Scientist: A phenylalanine sits amid this site on the target, a Cyanovirin-N domain-containing protein from Aspergillaceae.

The target sequence is MNFILMKPLALLSTFSIGVMATPIVSYAGYYYDSCTRPSITATNIAAGYCANVENIPIKSLSAYVFSGACENGKSPVLNAYTEANCESGLFETLSVDSEKLCFEADTTIVSLGVECV

The starting minibinder is MRFYYEQLGSTKEEFERFIKFLEEKFGGRIKVEEISYSKSLTAILTGPDLDVLEEAMKKYFKEYGIATIYSLILLD

Computed backbone of the complex, before any changes:
Amino acid sequence: MNFILMKPLALLSTFSIGVMATPIVSYAGYYYDSCTRPSITATNIAAGYCANVENIPIKSLSAYVFSGACENGKSPVLNAYTEANCESGLFETLSVDSEKLCFEADTTIVSLGVECV
Amino acid sequence: MRFYYEQLGSTKEEFERFIKFLEEKFGGRIKVEEISYSKSLTAILTGPDLDVLEEAMKKYFKEYGIATIYSLILLD
């Protein structure tokens, strides 16, 4: 579409930018250990939300903060669950930051939640 | 490899913009097929692996300021 009302920073633009940059964490699950490619599933999760993912066994996972940041000095964590809906089956709580890190895991992750703690 | 891609929390226009971005900027590395708008915003992506899509997501964010929420699973 050519109307590009999203032109760079026109002054009609917003007064709400930046303050509401909710962290978004990128997750990828791997058949192989040590995040050896290829990954078999991936999703992004916004803080405060639960993402259900395909019920497939993994040997490792990667995670990092794609965008945004926690407020008030809090840090983002990824809670990985072996049951749906982030209600039970907590496998592990992982500290995440902007650097993509690989976590060894021999499990089936079914849901993922992100929170600022 | 073939992946089932679903874009979440987006309008049809936002999804179409992202798909067009993929085709224009990554068309030699990601093939987009079976685009659907019926119950959800989905496509089949064919490419070497998920690293290429991750690269595309980062470039899209840099250009448009949008962190695309999505789900992706390997089909074969």
């Amino acid at each position: 579409m050519n109307f590009i009302l999203m032109k760079p920073l026109a002054l009609l633009s917003t007064f709400s930018i930046g303050v509401m940059a909710t962290p978004i964490v990128s997750y990828a699950g791997y058949y192989y250990d040590s995040c050896t490619r290829p990954s078999i599933t991936a999703t992004n999760i916004a803080a405060g939300y639960c993402a259900n993912v395909e019920n497939i066994p993994i040997k490792s996972l990667s995670a990092y903060v794609f965008s945004g940041a926690c407020e008030n000095g809090k840090s983002p964590v990824l809670n990985a669950y072996t049951e749906a809906n982030c209600e039970s089956g907590l496998f592990e709580t992982l500290s995440v930051d902007s650097e993509k890190l690989c976590f060894e895991a021999d499990t089936t992750i079914v849901s993922l939640g992100v929170e600022c703690v | 490899m073939r992946f089932y891609y679903e874009q979440l929390g987006s309008t049809k226009e936002e999804f179409e913009r992202f798909i067009k971005f993929l085709e224009e900027k990554f068309g030699g590395r990601i093939k987009v097929e079976e685009i659907s708008y019926s119950k959800s915003l989905t496509a089949i992506l064919t490419g070497p692996d998920l690293d290429v899509l991750e690269e595309a997501m980062k470039k899209y964010f840099k250009e448009y300021g949008i962190a695309t929420i999505y789900s992706l699973i390997l089909l074969d």

How do they meet?

Colleague: The binder's second helix covers that residue, target Phe66, while its fourth strand pairs with target Ile40 through Asn44. The structures and every change in binding come from computed predictions, not measurements.

Scientist: The first trial is p.Glu54Arg. This helix glutamate hydrogen-bonds to target Tyr64 and forms a salt bridge with target Lys100. What is the net effect on binding?

Colleague: A large predicted loss, with no reliable placement of the binder. Arginine probably repels the lysine that glutamate attracts.

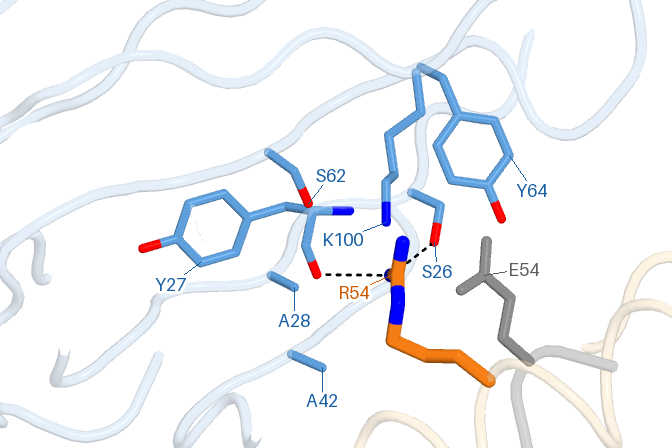
Binder p.Glu54Arg, old side chain gray and new orange, with target residues including Tyr64 and Lys100 in blue. Throughout, dashed lines are the polar contacts of just the one model drawn; the description keeps to bonds found in a majority of the models.

Scientist: Binder Met57 rests against target Phe66, and strand residue Tyr70 against target Ala42 and Asn44. Would p.Met57Val with p.Tyr70Phe bind weaker or stronger?

Colleague: Weaker, the prediction suggests, and the pose is uncertain. Valine may be too short to cover the ring, though neither substitution is isolated.

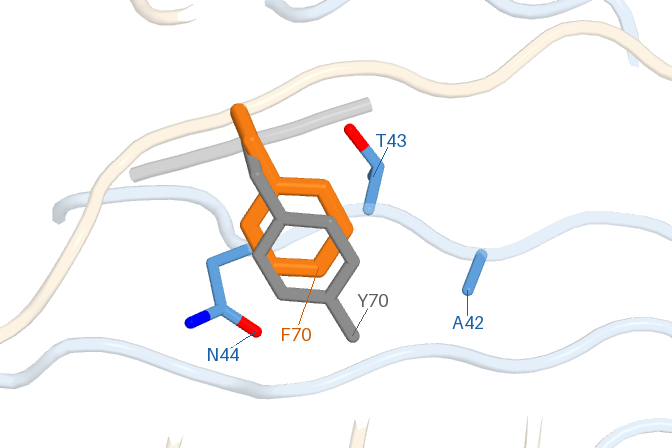
Binder p.Tyr70Phe beside target Ala42, Thr43 and Asn44.

Scientist: Binder loop residue Thr68 has a backbone hydrogen bond with target Asn44. Does p.Thr68Ile make a weaker or stronger partner?

Colleague: Stronger, as modelled, so it becomes the baseline. That bond persists, and binder Leu50 gains contact with target Ala42, but nothing local explains the improvement.

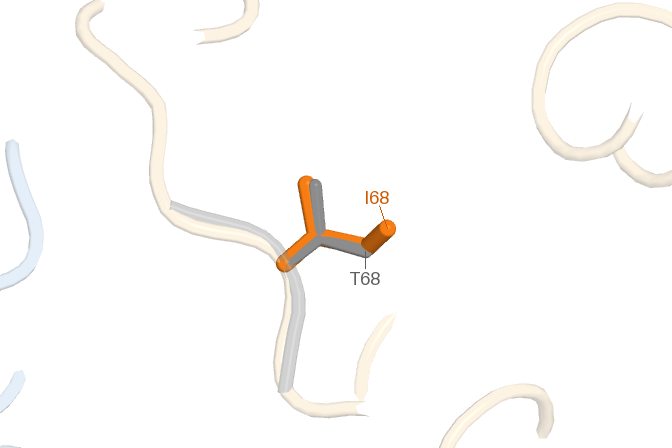
Binder p.Thr68Ile, with the old binder overlaid on the new pose.

Scientist: In the helix, Glu54 pairs with target Lys100, Met57 touches target Phe66, and Lys58 lies across target Tyr64 and Phe66. What is the net effect of p.Glu54Asp, p.Met57Ile and p.Lys58Arg?

Colleague: A large computed loss, without a dependable pose. The charges are preserved, so reach and shape probably matter too.

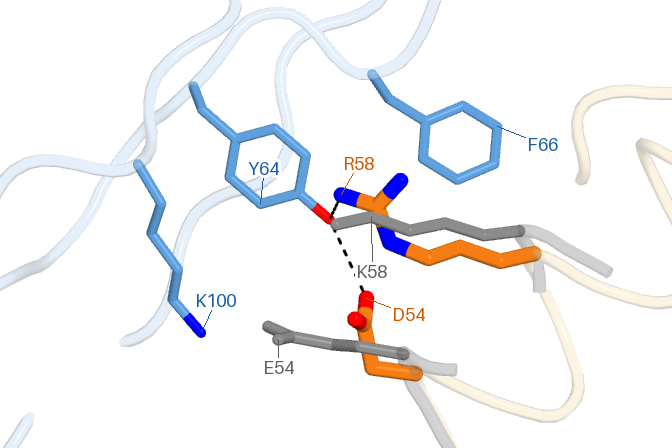
Binder p.Lys58Arg and p.Glu54Asp near target Tyr64, Phe66 and Lys100.

Scientist: Would p.Asp49Phe with p.Tyr70Phe bind weaker or stronger? The loop aspartate forms a salt bridge with target Arg37; the tyrosine lies along target Ala42 to Asn44.

Colleague: Weaker, by prediction. Binder Phe49 meets target Arg37 and Pro38, while binder Phe70 keeps the strand bonds. The lost charge pair may be the cost, although both variants containing p.Tyr70Phe fall behind.

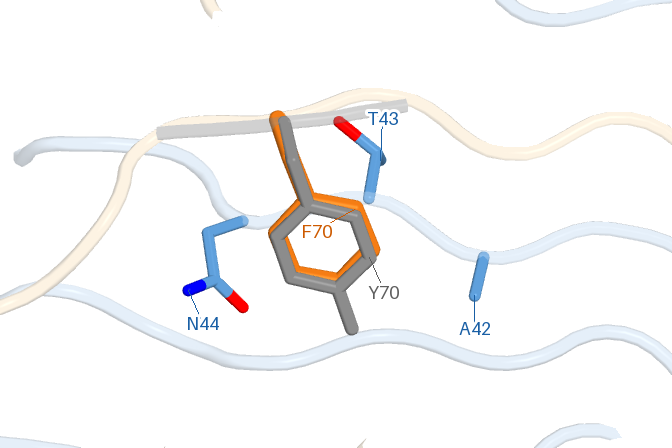
Binder p.Tyr70Phe against target Ala42, Thr43 and Asn44.

Scientist: Binder Gly9, in a loop, has no steady contact, and strand residue Ile73 touches target Glu54 and Ile56. Do p.Gly9Leu and p.Ile73Leu make a weaker or stronger partner?

Colleague: Stronger, it appears from the model, and both join the baseline. Leu9 reaches target Tyr49, while Leu73 retains only target Glu54. The added hydrophobic contact plausibly helps, but the credit cannot be divided.

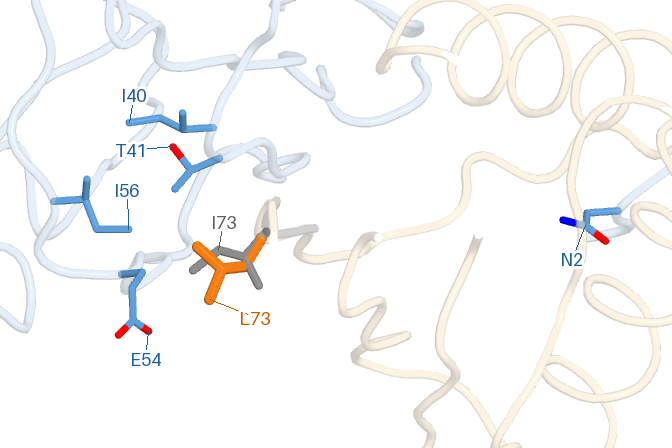
Binder p.Ile73Leu among target Ile40, Thr41, Glu54 and Ile56.

Scientist: What is the net effect of p.Asp51Tyr, p.Glu54Gln and p.Ile66Met? The helix acids pair with target Arg37 and Lys100 respectively; the loop isoleucine has no steady partner.

Colleague: A large predicted loss. Tyr51 leans on target Arg37, Gln54 only grazes target Lys100, Met66 stays unengaged, and Lys58 leaves target Phe66. Neutralizing the acids is the likely cause.

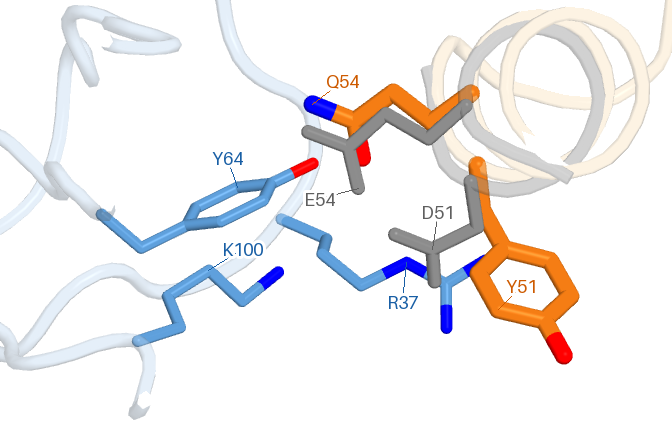
Binder p.Glu54Gln and p.Asp51Tyr with target Arg37, Tyr64 and Lys100.

Scientist: Binder Met57 covers target Phe66, while Ser71 on the strand just brushes target Ala42 and Thr43. Would p.Met57Gln with p.Ser71Ile bind weaker or stronger?

Colleague: Much weaker is the expectation. Gln57 still touches the ring and hydrogen-bonds to target Asn44, but Ile71 makes little contact and Lys58 loses target Phe66. A polar amide may suit that aromatic patch poorly.

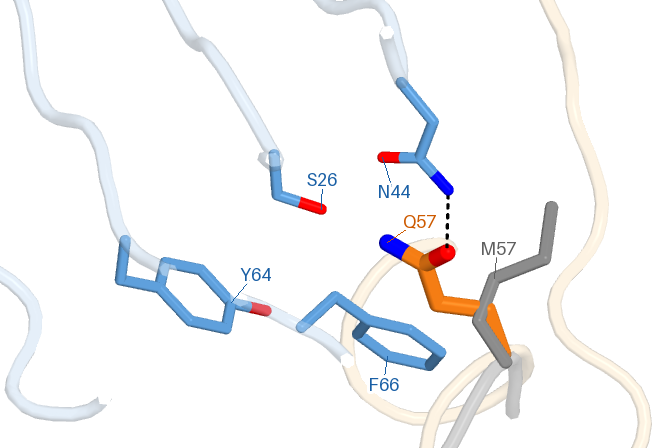
Binder p.Met57Gln near target Asn44, Tyr64 and Phe66.

Scientist: Do p.Phe61Met, p.Tyr64Phe and p.Leu72Trp make a weaker or stronger partner? In the helix, Phe61 contacts target Phe66 and Ser67, and the binder's own Tyr64 has no steady contact. Strand residue Leu72 touches target Ala42 and pairs with its backbone.

Colleague: Far weaker, as computed, with no trustworthy pose. Tryptophan could crowd the paired strands, and methionine gives up aromatic packing.

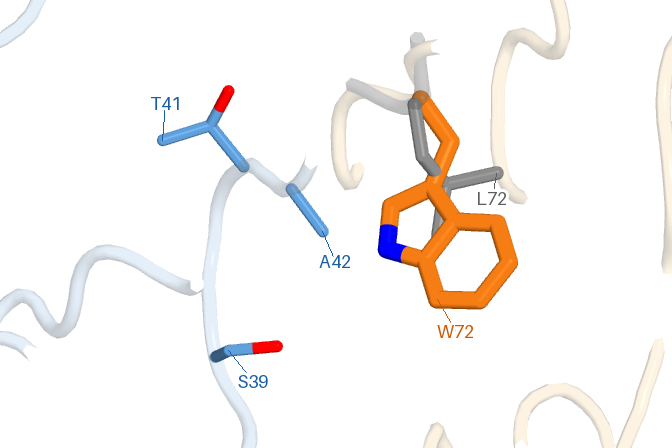
Binder p.Leu72Trp beside target Ser39, Thr41 and Ala42.

Scientist: The binder's terminal Asp76 makes no lasting contact. What is the net effect of p.Asp76Asn?

Colleague: Essentially none is predicted, so the baseline stays. Asparagine is equally unengaged, which probably makes this charge unimportant.

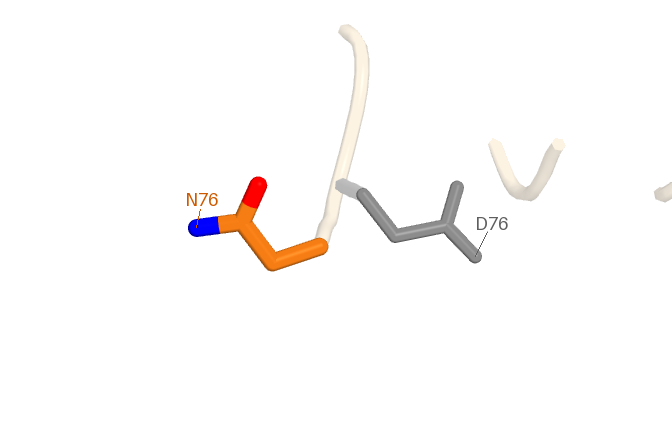
Binder p.Asp76Asn, with no target residue close enough to draw.

Scientist: Would p.Tyr70Glu with p.Leu72Ile bind weaker or stronger? The tyrosine covers target Ala42, Thr43 and Asn44, and the leucine meets target Ala42.

Colleague: Much weaker, the model suggests. Glu70 keeps its backbone bonds but loses the packing, while Ile72 holds its contacts and adds a backbone hydrogen bond with target Thr41. Exchanging a ring for a charge seems the likelier problem.

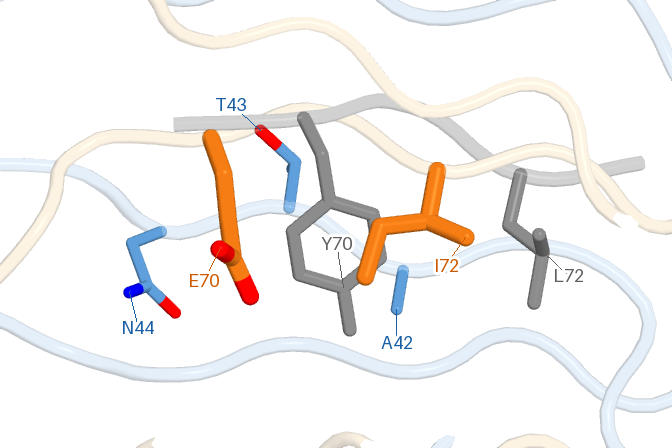
Binder p.Tyr70Glu and p.Leu72Ile along target Ala42, Thr43 and Asn44.

Scientist: Binder Ile68 has its backbone bond with target Asn44, and strand residue Leu74 both pairs with and presses against target Ile40. Do p.Ile68Pro and p.Leu74Ala make a weaker or stronger partner?

Colleague: Far weaker, by prediction. Those contacts all survive, so they don't explain it. Proline might strain the loop, or alanine bury less surface.

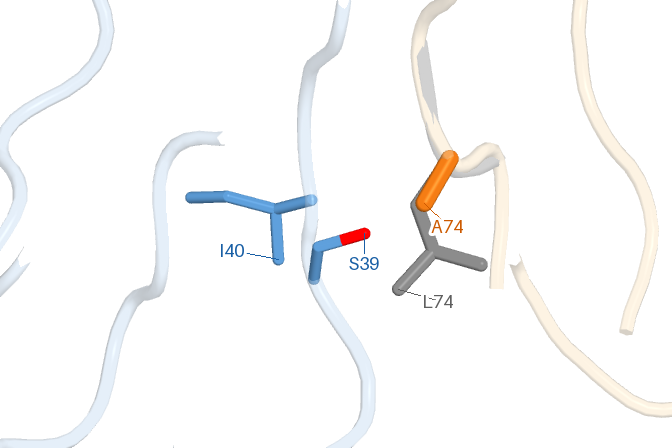
Binder p.Leu74Ala near target Ser39 and Ile40, with the old binder overlaid on the new pose.

Scientist: What is the net effect of p.Phe61Lys, replacing the ring against target Phe66 and Ser67?

Colleague: A large modelled loss. Lysine still reaches target Phe66 but no longer target Ser67. A flexible, charged chain is probably a poor substitute for a broad nonpolar face.

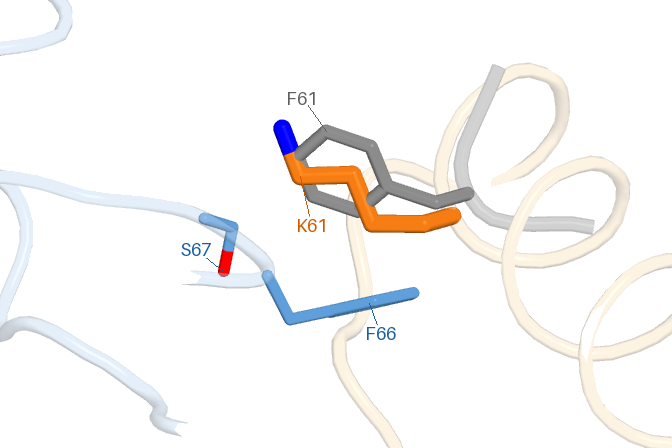
Binder p.Phe61Lys beside target Phe66 and Ser67.

Scientist: Binder loop residue Ala67 also touches target Phe66, and Leu72 sits on target Ala42. Would p.Ala67Leu with p.Leu72Ile bind weaker or stronger?

Colleague: Much weaker is the prediction, and no convincing pose emerges. Leucine may not fit where alanine tucks against the ring.

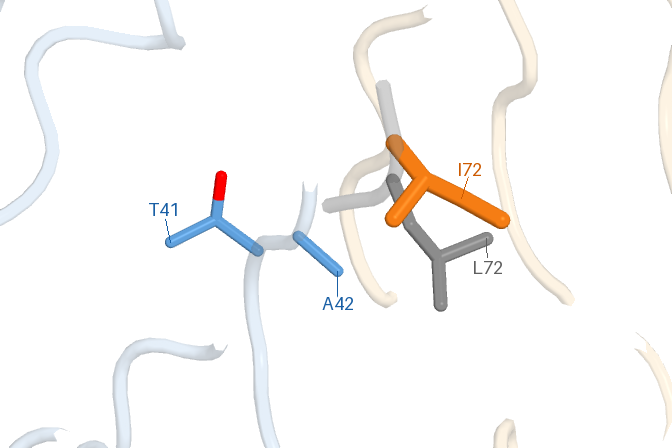
Binder p.Leu72Ile beside target Thr41 and Ala42.

Scientist: Do p.Glu54Ile, p.Lys58Leu and p.Ser71Lys make a weaker or stronger partner? The glutamate pairs with target Lys100, the lysine spans target Tyr64 and Phe66, and the serine skims target Ala42 and Thr43.

Colleague: Far weaker, as modelled, with the placement unresolved. Losing the salt bridge would fit the other setbacks at binder position 54, though any of these substitutions could contribute.

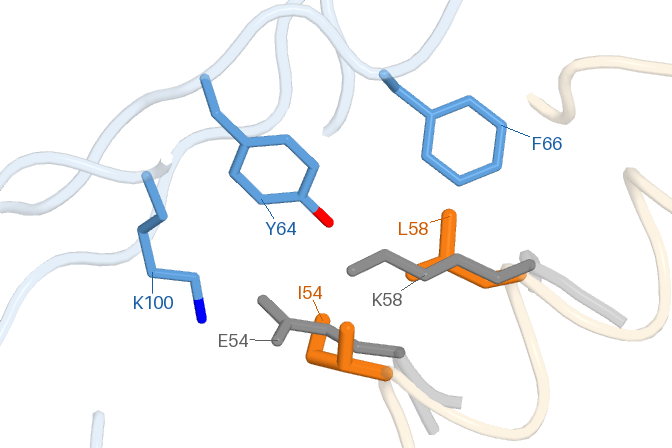
Binder p.Lys58Leu and p.Glu54Ile, overlaid on the earlier pose, near target Tyr64, Phe66 and Lys100.

Scientist: What is the net effect of p.Thr42Ser, p.Ile69Asn and p.Leu72Ile? Binder Thr42, in the third strand, lacks steady contact, loop residue Ile69 touches target Ile24 and Asn44, and Leu72 meets target Ala42.

Colleague: A large predicted gain, and all three enter the baseline. Ser42 stays unengaged, Asn69 hydrogen-bonds to the backbone of target Ala46, Ile72 adds a backbone bond with target Thr41, and Ser71 now bonds to target Thr43. Meanwhile, binder Met1 leaves target Pro38, Leu50 leaves target Ser39, and Tyr70 loses its backbone bond with target Thr43. The rearranged hydrogen bonds may seat the strand better. Since p.Leu72Ile also appears in two poor variants, it cannot simply take the credit.

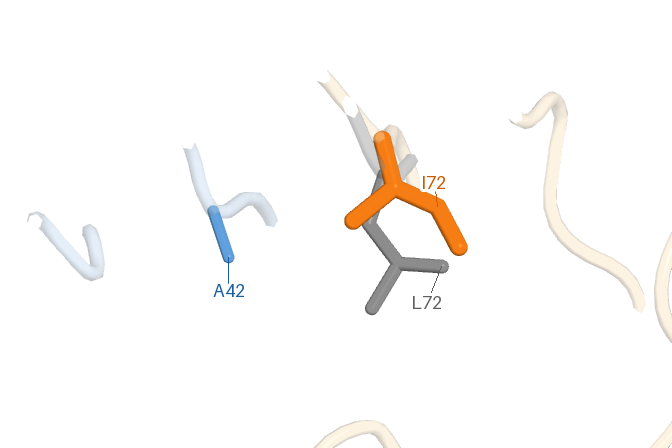
Binder p.Leu72Ile against target Ala42.

Scientist: Which design is best overall?

Colleague: That one, predicted to bind far better than the start. It carries p.Gly9Leu, p.Thr42Ser, p.Thr68Ile, p.Ile69Asn, p.Leu72Ile and p.Ile73Leu.

Its sequence is MRFYYEQLLSTKEEFERFIKFLEEKFGGRIKVEEISYSKSLSAILTGPDLDVLEEAMKKYFKEYGIAINYSILLLD

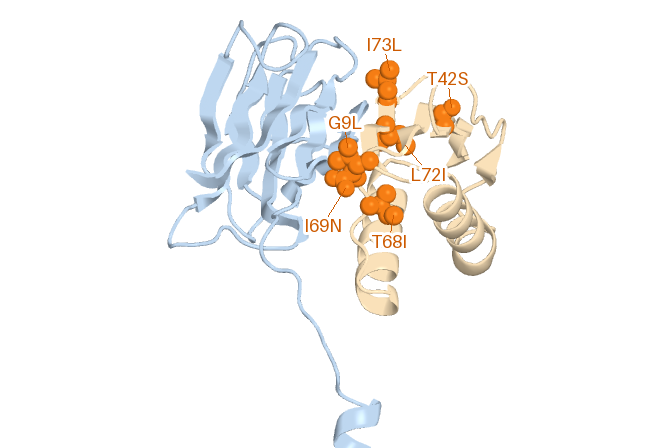
The final complex, target pale blue and binder pale orange, with side chains that differ from the start as orange spheres.

Scientist: So what does this target want from a binder?

Colleague: The predictions favor surrounding target Phe66 with an aromatic Phe61, a nonpolar Met57, a small Ala67 and the long chain of Lys58. They also favor acids facing positive charges: Glu54 for target Lys100 and Asp51 for target Arg37.

Along the paired strand, they favor a ring at binder position 70 and aliphatic side chains at 72 to 74, with Asn69 and Ser71 supplying hydrogen bonds. In the binder's loops, isoleucine is preferred to threonine at 68, and Leu9 may help by reaching target Tyr49.

The clearest things to avoid are arginine at binder position 54 and lysine at 61. Extra bulk at 67 or 72, glutamine at 57 and glutamate at 70 also look unfavorable, though that evidence comes only from combined substitutions.